# Nanobody replacements at the surface of ribosomal protein bS6

Target, small ribosomal subunit protein bS6 from Caminibacter mediatlanticus: MSLRHYETMVIVKPTLTDEEKEAIIDNIKKVISDFKGEVVAVDNIGVRELAYPIEKFERGHYYIIYYKAPAEAVIELERQLRYNEEVLRFMTVKYETKKDIKRWEEMAKNV

Starting nanobody (VHH): QVQLVESGGGLVQAGGSLKVSCAASGRTFSDLVIAWFRQAPGKEREFVSGIIRGILLLYADSVKGRFTISRDNTKNTVSLQMDSLKPEDTAVYYCAAALYIGHYRFSPEGYDYWGQGTQVTVSS

Folding the sequences together gives this model.
């Protein structure tokens, strides 16, 4: 299986402790690793205002995960994020063209 | 392909307010990173404010508390409400769009689509 370039944005509840947030990130890394993928960078953006309330939260803690993985890893990762009550939103983007992969590499390098 | 059209610029006195808007066609704002940049005479374009995928709001430090970015779900528009305007806010305001998230979100080079700009002039 060839590894593809992904980014996944994850927004978690802003009220989580550092340990709870670390556990979410560690689980993401484990899922990707279990499918022989590699997390290249984790961009911890921090707490930001949401454009609209989600579950009555007006702010969320924002991460961007840059990783290479087979598609099966993404399917399982998104399944686990969907059922995690501490995750408010997530969205995955696949980078496919040579131009887009170059941008991905630059973004991940400069985290 | 995304096309962006800015509107709402004009002349206003210092301390006043003005609203600029950006209408998109081709894709919904929920699929995009949308940002406002501005360029004063003799300066480079600088990031002002943005919305990531219709959810996450961003502001430059120089405008926090004075500017409010919002979206209109029904019109596929993003607006920037600018209050407590200062002469230093005088610039051409550009709407920009990108498909990808990342730290390039603060740099003009991270954006693939641009409007033609709208002039905001704040008189002292």
């Amino acid at each position: 299986m060839s590894l593809r370039h992904y980014e996944t944005m994850v927004i978690v509840k802003p009220t989580l402790t550092d340990e709870e947030k670390e556990a979410i990130i560690d689980n993401i890394k484990k899922v990707i690793s279990d499918f022989k993928g590699e997390v290249v960078a984790v961009d911890n953006i921090g707490v930001r205002e949401l454009a609209y309330p989600i579950e009555k939260f007006e702010r969320g803690h924002y991460y961007i995960i840059y990783y290479k993985a087979p598609a099966e890893a993404v399917i399982e990762l998104e399944r686990q994020l969907r059922y995690n009550e501490e995750v408010l939103r997530f969205m995955t983007v696949k980078y496919e063209t040579k131009k887009d992969i170059k941008r991905w590499e630059e973004m991940a390098k400069n985290v | 392909q995304v096309q962006l059209v800015e509107s709402g610029g004009g002349l206003v006195q210092a301390g006043g307010s003005l609203k600029v808007s950006c209408a998109a066609s081709g894709r919904t704002f929920s699929d995009l990173v949308i940002a406002w940049f501005r360029q004063a005479p003799g300066k480079e374009r600088e990031f002002v404010s943005g919305i990531i995928r219709g959810i996450l709001l961003l502001y430059a430090d120089s405008v926090k508390g004075r500017f409010t970015i919002s979206r209109d779900n029904t019109k596929n528009t993003v607006s920037l409400q600018m209050d407590s305007l200062k002469p230093e806010d005088t610039a051409v305001y550009y709407c920009a769009a990108a498909l990808y998230i990342g730290h390039y979100r603060f740099s003009p080079e991270g954006y693939d689509y641009w409007g033609q700009g709208t002039q905001v002039t704040v008189s002292s």

The site spanned the target's strands, an adjoining loop and a helix. The binder's CDR2 made backbone hydrogen bonds with target E49 and A51 and rested against R48 and Y62. Its CDR3 reached from target E7, M9 and I64 on the strands to D100, R103 and M107 on the helix.

All structures and binding outcomes described here were computed, and none was measured. Numbering is sequential along each chain rather than following an antibody scheme. Each trial modified the incumbent, the best design up to that point.

## Trial 1: I52L and L58F

In CDR2, I52 lay against target Y62 and L58 against target R48. Replacing them with leucine and phenylalanine was predicted to be damaging, and the starting design remained the incumbent. The variant could not be placed reliably on the target. Both positions stayed hydrophobic, so shape may have mattered at either one.

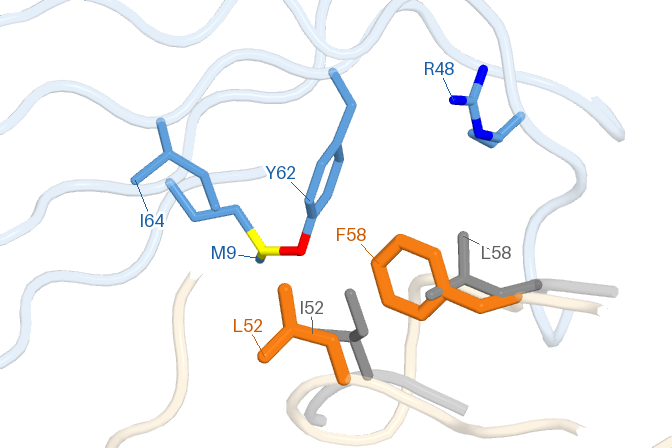
I52L and L58F near target M9, R48, Y62 and I64, with old side chains gray, new ones orange and target residues blue. The close-ups each come from a single predicted structure, whose polar contacts are dashed; the text counts only contacts that most of the models share.

## Trial 2: I101W

I101 in CDR3 touched target E7, M9, Y62 and I64, and its backbone hydrogen-bonded to E7. Tryptophan was predicted to be tolerated, without advantage, and was not kept. It lay against target I45 and I64, where its broad ring perhaps made up for the lost contacts.

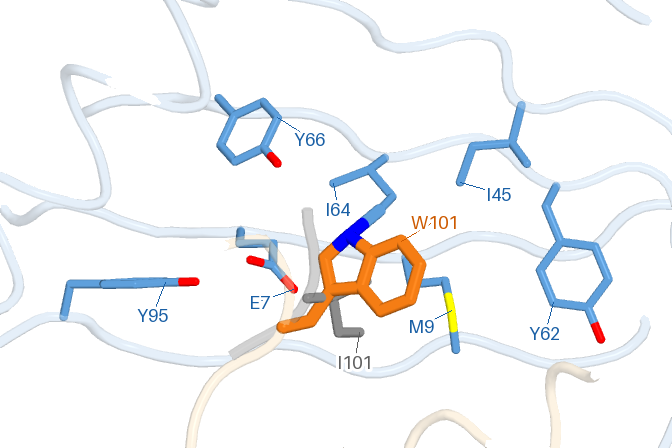
I101W among target E7, M9, I45, Y62 and I64.

## Trial 3: L57F and E109R

CDR2's L57 contacted target E49, L50 and A51 and paired its backbone with that of E49, while CDR3's E109 only grazed target R103. These replacements were expected to hurt badly and were dropped. No dependable binding arrangement emerged. Either a bulky ring beside the paired backbones or a positive charge near target R103 could have been responsible.

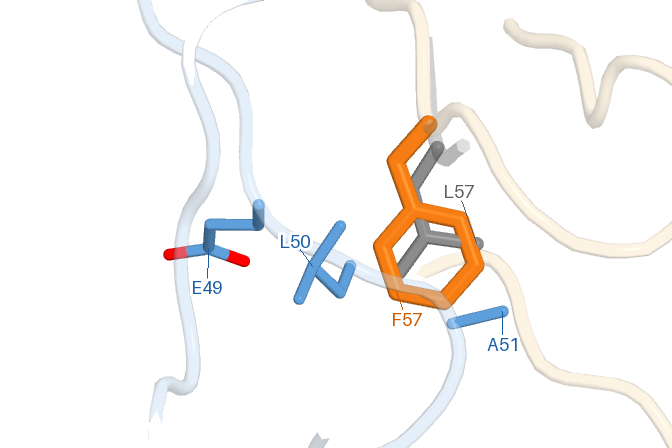
L57F beside target E49, L50 and A51.

## Trial 4: L56R and G110D

L56 in CDR2 sat against target R48 and Y62, and G110 in CDR3 brushed target R103. Introducing charges at both was predicted to be severely damaging, so the incumbent stood. The complex was too uncertain to assign contacts. The new arginine may have been repelled by target R48, though losing glycine's flexibility could also have contributed.

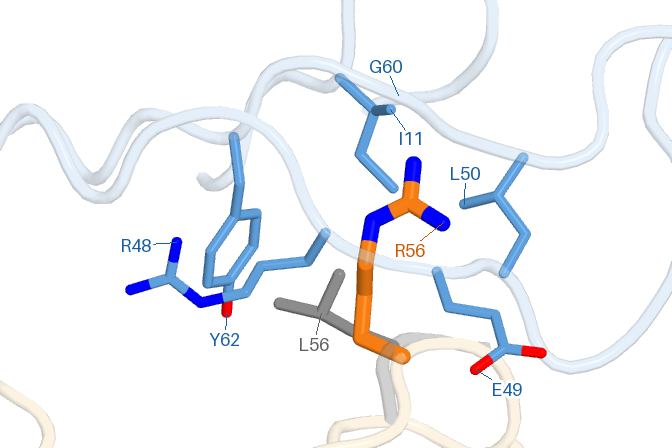
L56R laid onto the earlier design's pose, near target I11, R48 and Y62.

## Trial 5: I52V and I55F

Binder I52 touched target Y62. Nearby in CDR2, I55 touched target I11 and Y52 and shared a backbone hydrogen bond with A51. Shrinking the first and enlarging the second was expected to hurt, and neither change was retained. The binder's placement became uncertain, possibly because one or both isoleucines had fitted this surface closely.

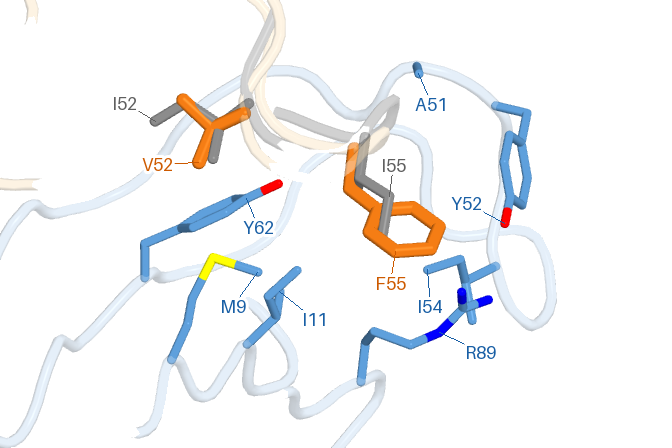
I52V and I55F with target I11, A51, Y52 and Y62.

## Trial 6: L99R and H103N

In CDR3, L99 had no consistent target partner, whereas H103 touched target M107 and N110 and hydrogen-bonded to the M107 backbone. The pair was predicted to be advantageous, and this variant became the incumbent. Binder R99 formed a salt bridge with target D100, while N103 only skimmed target M107. The new charge pair plausibly outweighed the lost histidine contacts, although neither replacement was tested alone.

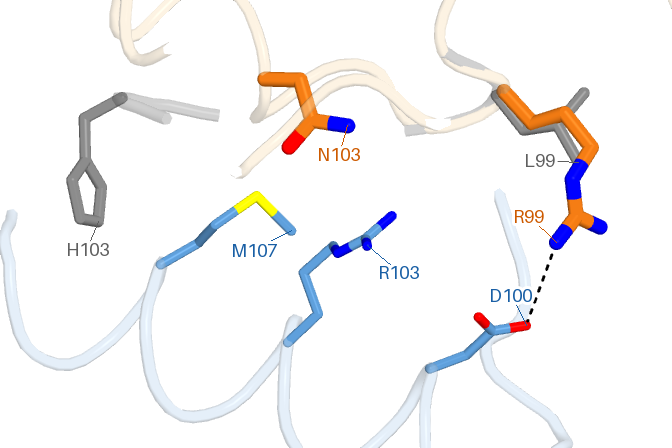
L99R and H103N near target D100, R103 and M107, with the old binder laid onto the new pose.

## Trial 7: I55Y and R99Y

Binder I55 now rested on target Y52 and R89, still bonded to the A51 backbone, and binder R99 paired with target D100. Tyrosine at both positions was expected to hurt greatly and was rejected. The variant had no trustworthy placement. Tyrosine cannot form the salt bridge, and a ring at position 55 may also have crowded the target's loop.

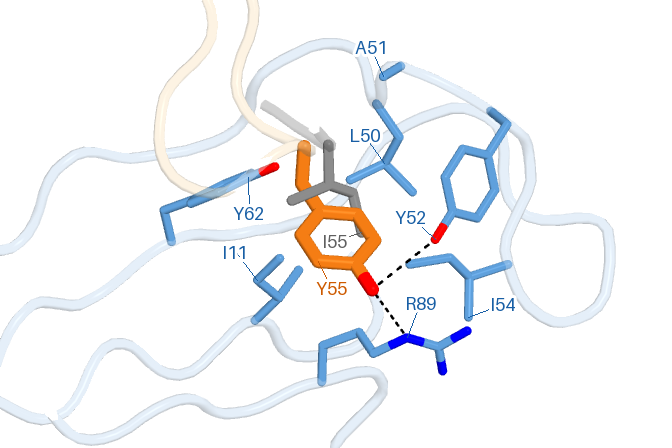
I55Y beside target I11, A51, Y52 and R89.

## Trial 8: Y104R

Y104 in CDR3 made no lasting contact with the target. Arginine there was predicted to be damaging, and the tyrosine stayed. Yet R104 touched target M107, and the backbone of binder G110 gained a hydrogen bond to target R103. These added contacts did not explain the result.

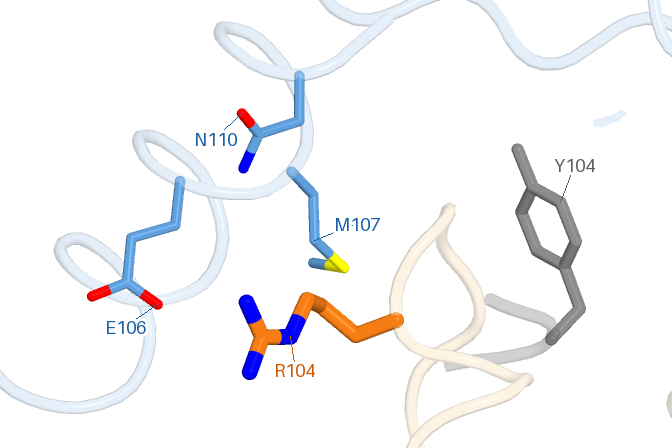
Y104R near target E106, M107 and N110, with the old binder laid onto the new pose.

## Trial 9: G102A and D112N

Within CDR3, G102 lightly touched target E7, I64, Y66 and M107, and D112 formed a salt bridge with target R103. The replacements were predicted to be highly damaging and were discarded. No reliable complex was obtained. Alanine may have lacked the room or backbone freedom that glycine had, or the loss of the charge pair may have mattered.

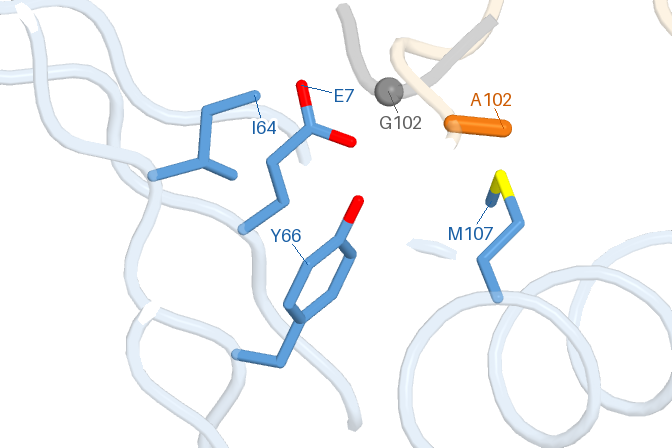
G102A among target E7, I64, Y66 and M107.

## Trial 10: R53G and D112N

R53 in CDR2 leaned on target M91, and binder D112 paired with target R103. Replacing both was predicted to be tolerated, leaving the incumbent in place. G53 hardly reached target M91, N112 had no regular partner, and binder I52 lost contact with target Y62. The salt bridge therefore seemed dispensable, which made G102A the likelier culprit in trial 9.

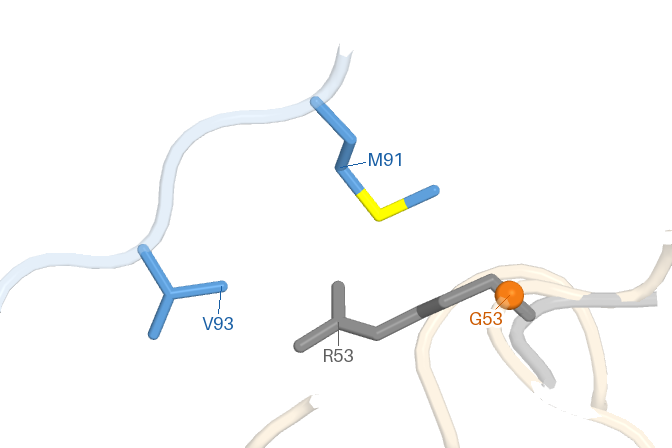
R53G beside target M91 and V93.

## Trial 11: L56H and L57Q

These adjacent CDR2 leucines covered target R48 and Y62 (from L56) and E49, L50 and A51 (from L57). Histidine and glutamine were expected to hurt severely and were not adopted. With no credible placement, new contacts could not be read. Polar side chains probably suited these largely nonpolar contacts poorly, since burying them costs hydrogen bonds to water.

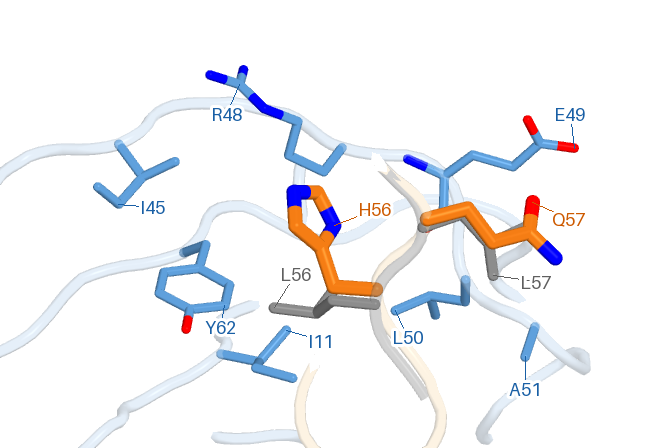
L56H and L57Q laid onto the earlier design's pose, near target R48, E49, L50, A51 and Y62.

## Trial 12: Y100E

CDR3's Y100 lay against target V93, Y95 and D100 and hydrogen-bonded to that aspartate. Glutamate was predicted to be very damaging, so the incumbent held. The binder no longer had a well-defined position. The likely causes were the loss of aromatic packing and a negative charge brought close to target D100.

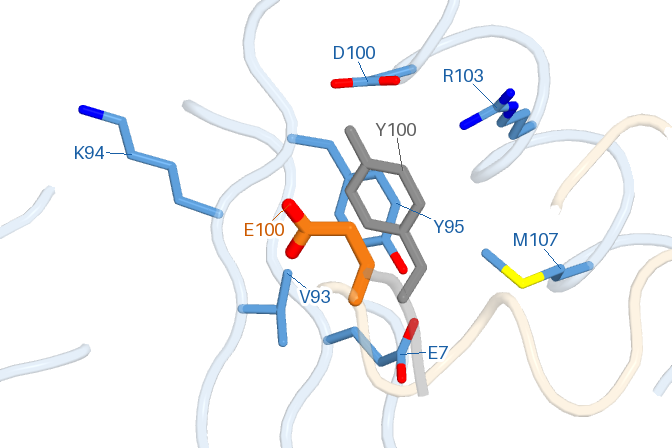
Y100E among target V93, Y95, D100 and M107.

## Trial 13: R53K and I55T

Binder R53 contacted target M91, while binder I55 contacted target Y52 and R89 and bonded to the A51 backbone. The combination was expected to hurt and was set aside. K53 still reached target M91, but T55 kept only the backbone bond. Target Y62 gained a hydrogen bond from the binder's L56 backbone and lost its contact with binder I52. Because position 53 had accepted glycine, the smaller, more polar threonine was the more probable cause.

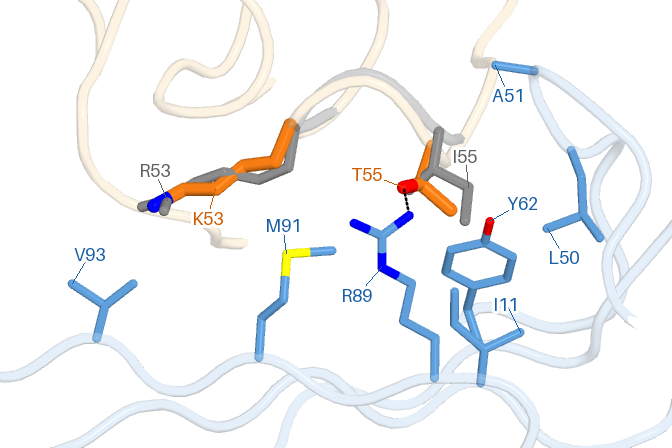
R53K and I55T with target A51, Y62, R89 and M91.

## Trial 14: L56N

Binder L56, against target R48 and Y62, was changed alone to the similarly sized but polar asparagine. This was predicted to be strongly damaging and was not carried forward. No convincing binding arrangement remained. Together with the arginine and histidine variants, the result suggested that position 56 needed a hydrophobic side chain.

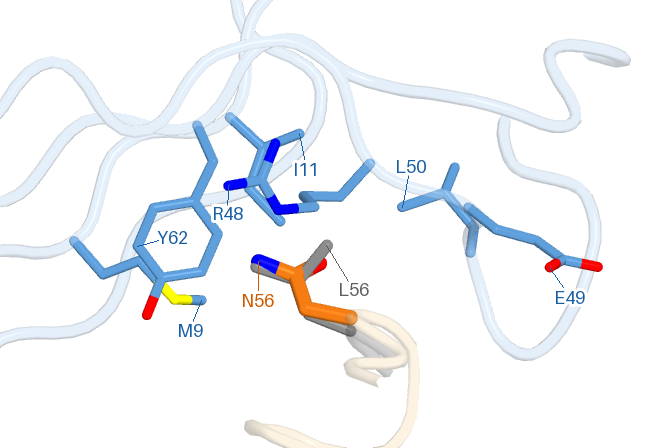
L56N laid onto the earlier design's pose, near target M9, I11, R48 and Y62.

## Trial 15: L57F

Binder L57, lying along target E49, L50 and A51, became phenylalanine, this time without E109R. The replacement was expected to hurt greatly, and leucine was retained. The complex was again uncertain, so L57F alone was enough to account for trial 3. A rigid ring may have disturbed the backbone pairing with target E49.

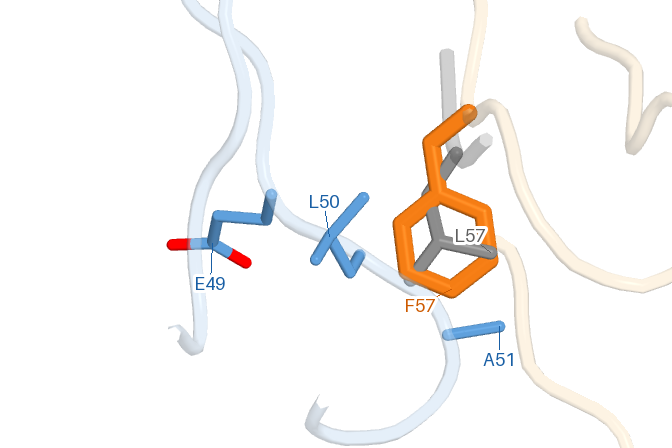
L57F alongside target E49, L50 and A51.

## Trial 16: L56I and N103H

Binder L56 touched target R48 and Y62, and binder N103 just reached target M107. Isoleucine at the first and a return to histidine at the second were expected to help, and both entered the incumbent. I56 kept the leucine's partners and added target I11, while H103 settled against target M107. Isoleucine's different branching may have filled the hydrophobic patch better, but the two contributions could not be separated.

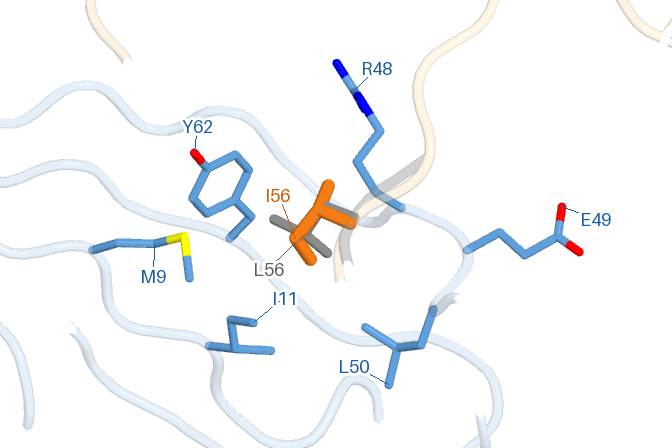
L56I among target M9, I11, R48 and Y62.

## Trial 17: Y104A

In this incumbent, CDR3's Y104 rested on target M107. Trimming it to alanine was predicted to be advantageous, and the replacement was kept. A104 had no persistent contact, but its neighbours rearranged: binder I101 exchanged target I64 for V93, and the backbone of binder G102 gained a hydrogen bond to target E7. A small side chain may have let the loop settle onto the strands, which the long arginine of trial 8 might not have allowed.

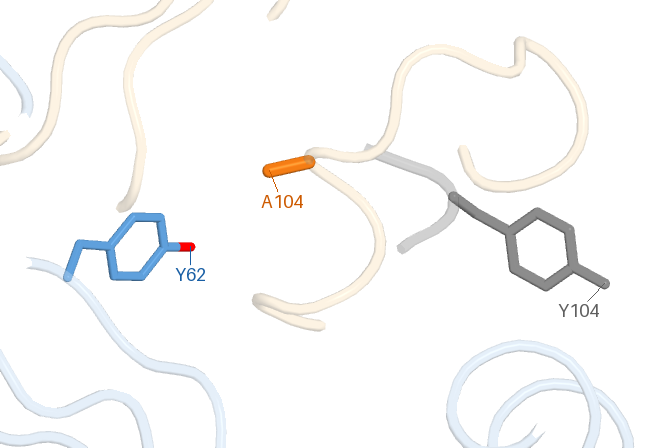
Y104A and target Y62, with the old binder laid onto the new pose.

## The final design

The best design overall carried L56I, L99R and Y104A, with H103 restored. Together these were predicted to be highly advantageous over the start, and the interface was modelled with confidence.

Final nanobody: QVQLVESGGGLVQAGGSLKVSCAASGRTFSDLVIAWFRQAPGKEREFVSGIIRGIILLYADSVKGRFTISRDNTKNTVSLQMDSLKPEDTAVYYCAAARYIGHARFSPEGYDYWGQGTQVTVSS

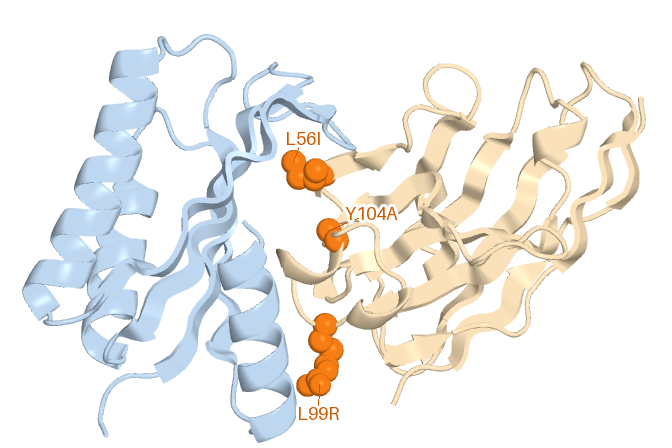
The final complex, with the target pale blue, the binder pale orange and side chains that differ from the start as orange spheres.

## What this target wants from a binder

In CDR2, the predictions favored aliphatic side chains around the backbone bonds that binder I55 and L57 made to target A51 and E49. The best design placed isoleucine at position 56, against target I11, R48 and Y62, and kept leucine at 57. Every variant with a polar or aromatic replacement at positions 55 to 57 fared worse, although only L56N and L57F were tested alone.

In CDR3, the predictions favored tyrosine over an acid at position 100, against target V93, Y95 and D100, and a small residue at 104. Paired replacements also pointed, less directly, to arginine at 99 opposite target D100 and glycine at 102 beside target E7. In the final model, binder H103 rested on the target's helix and binder R105 formed a salt bridge with target D43. Binder positions 53, 101 and 112 appeared more forgiving.

The changes to avoid, by these predictions, were added polarity or aromatic bulk in the middle of the CDR2 contact, negative charge beside target D100, and long side chains at binder position 104, even when they added contacts.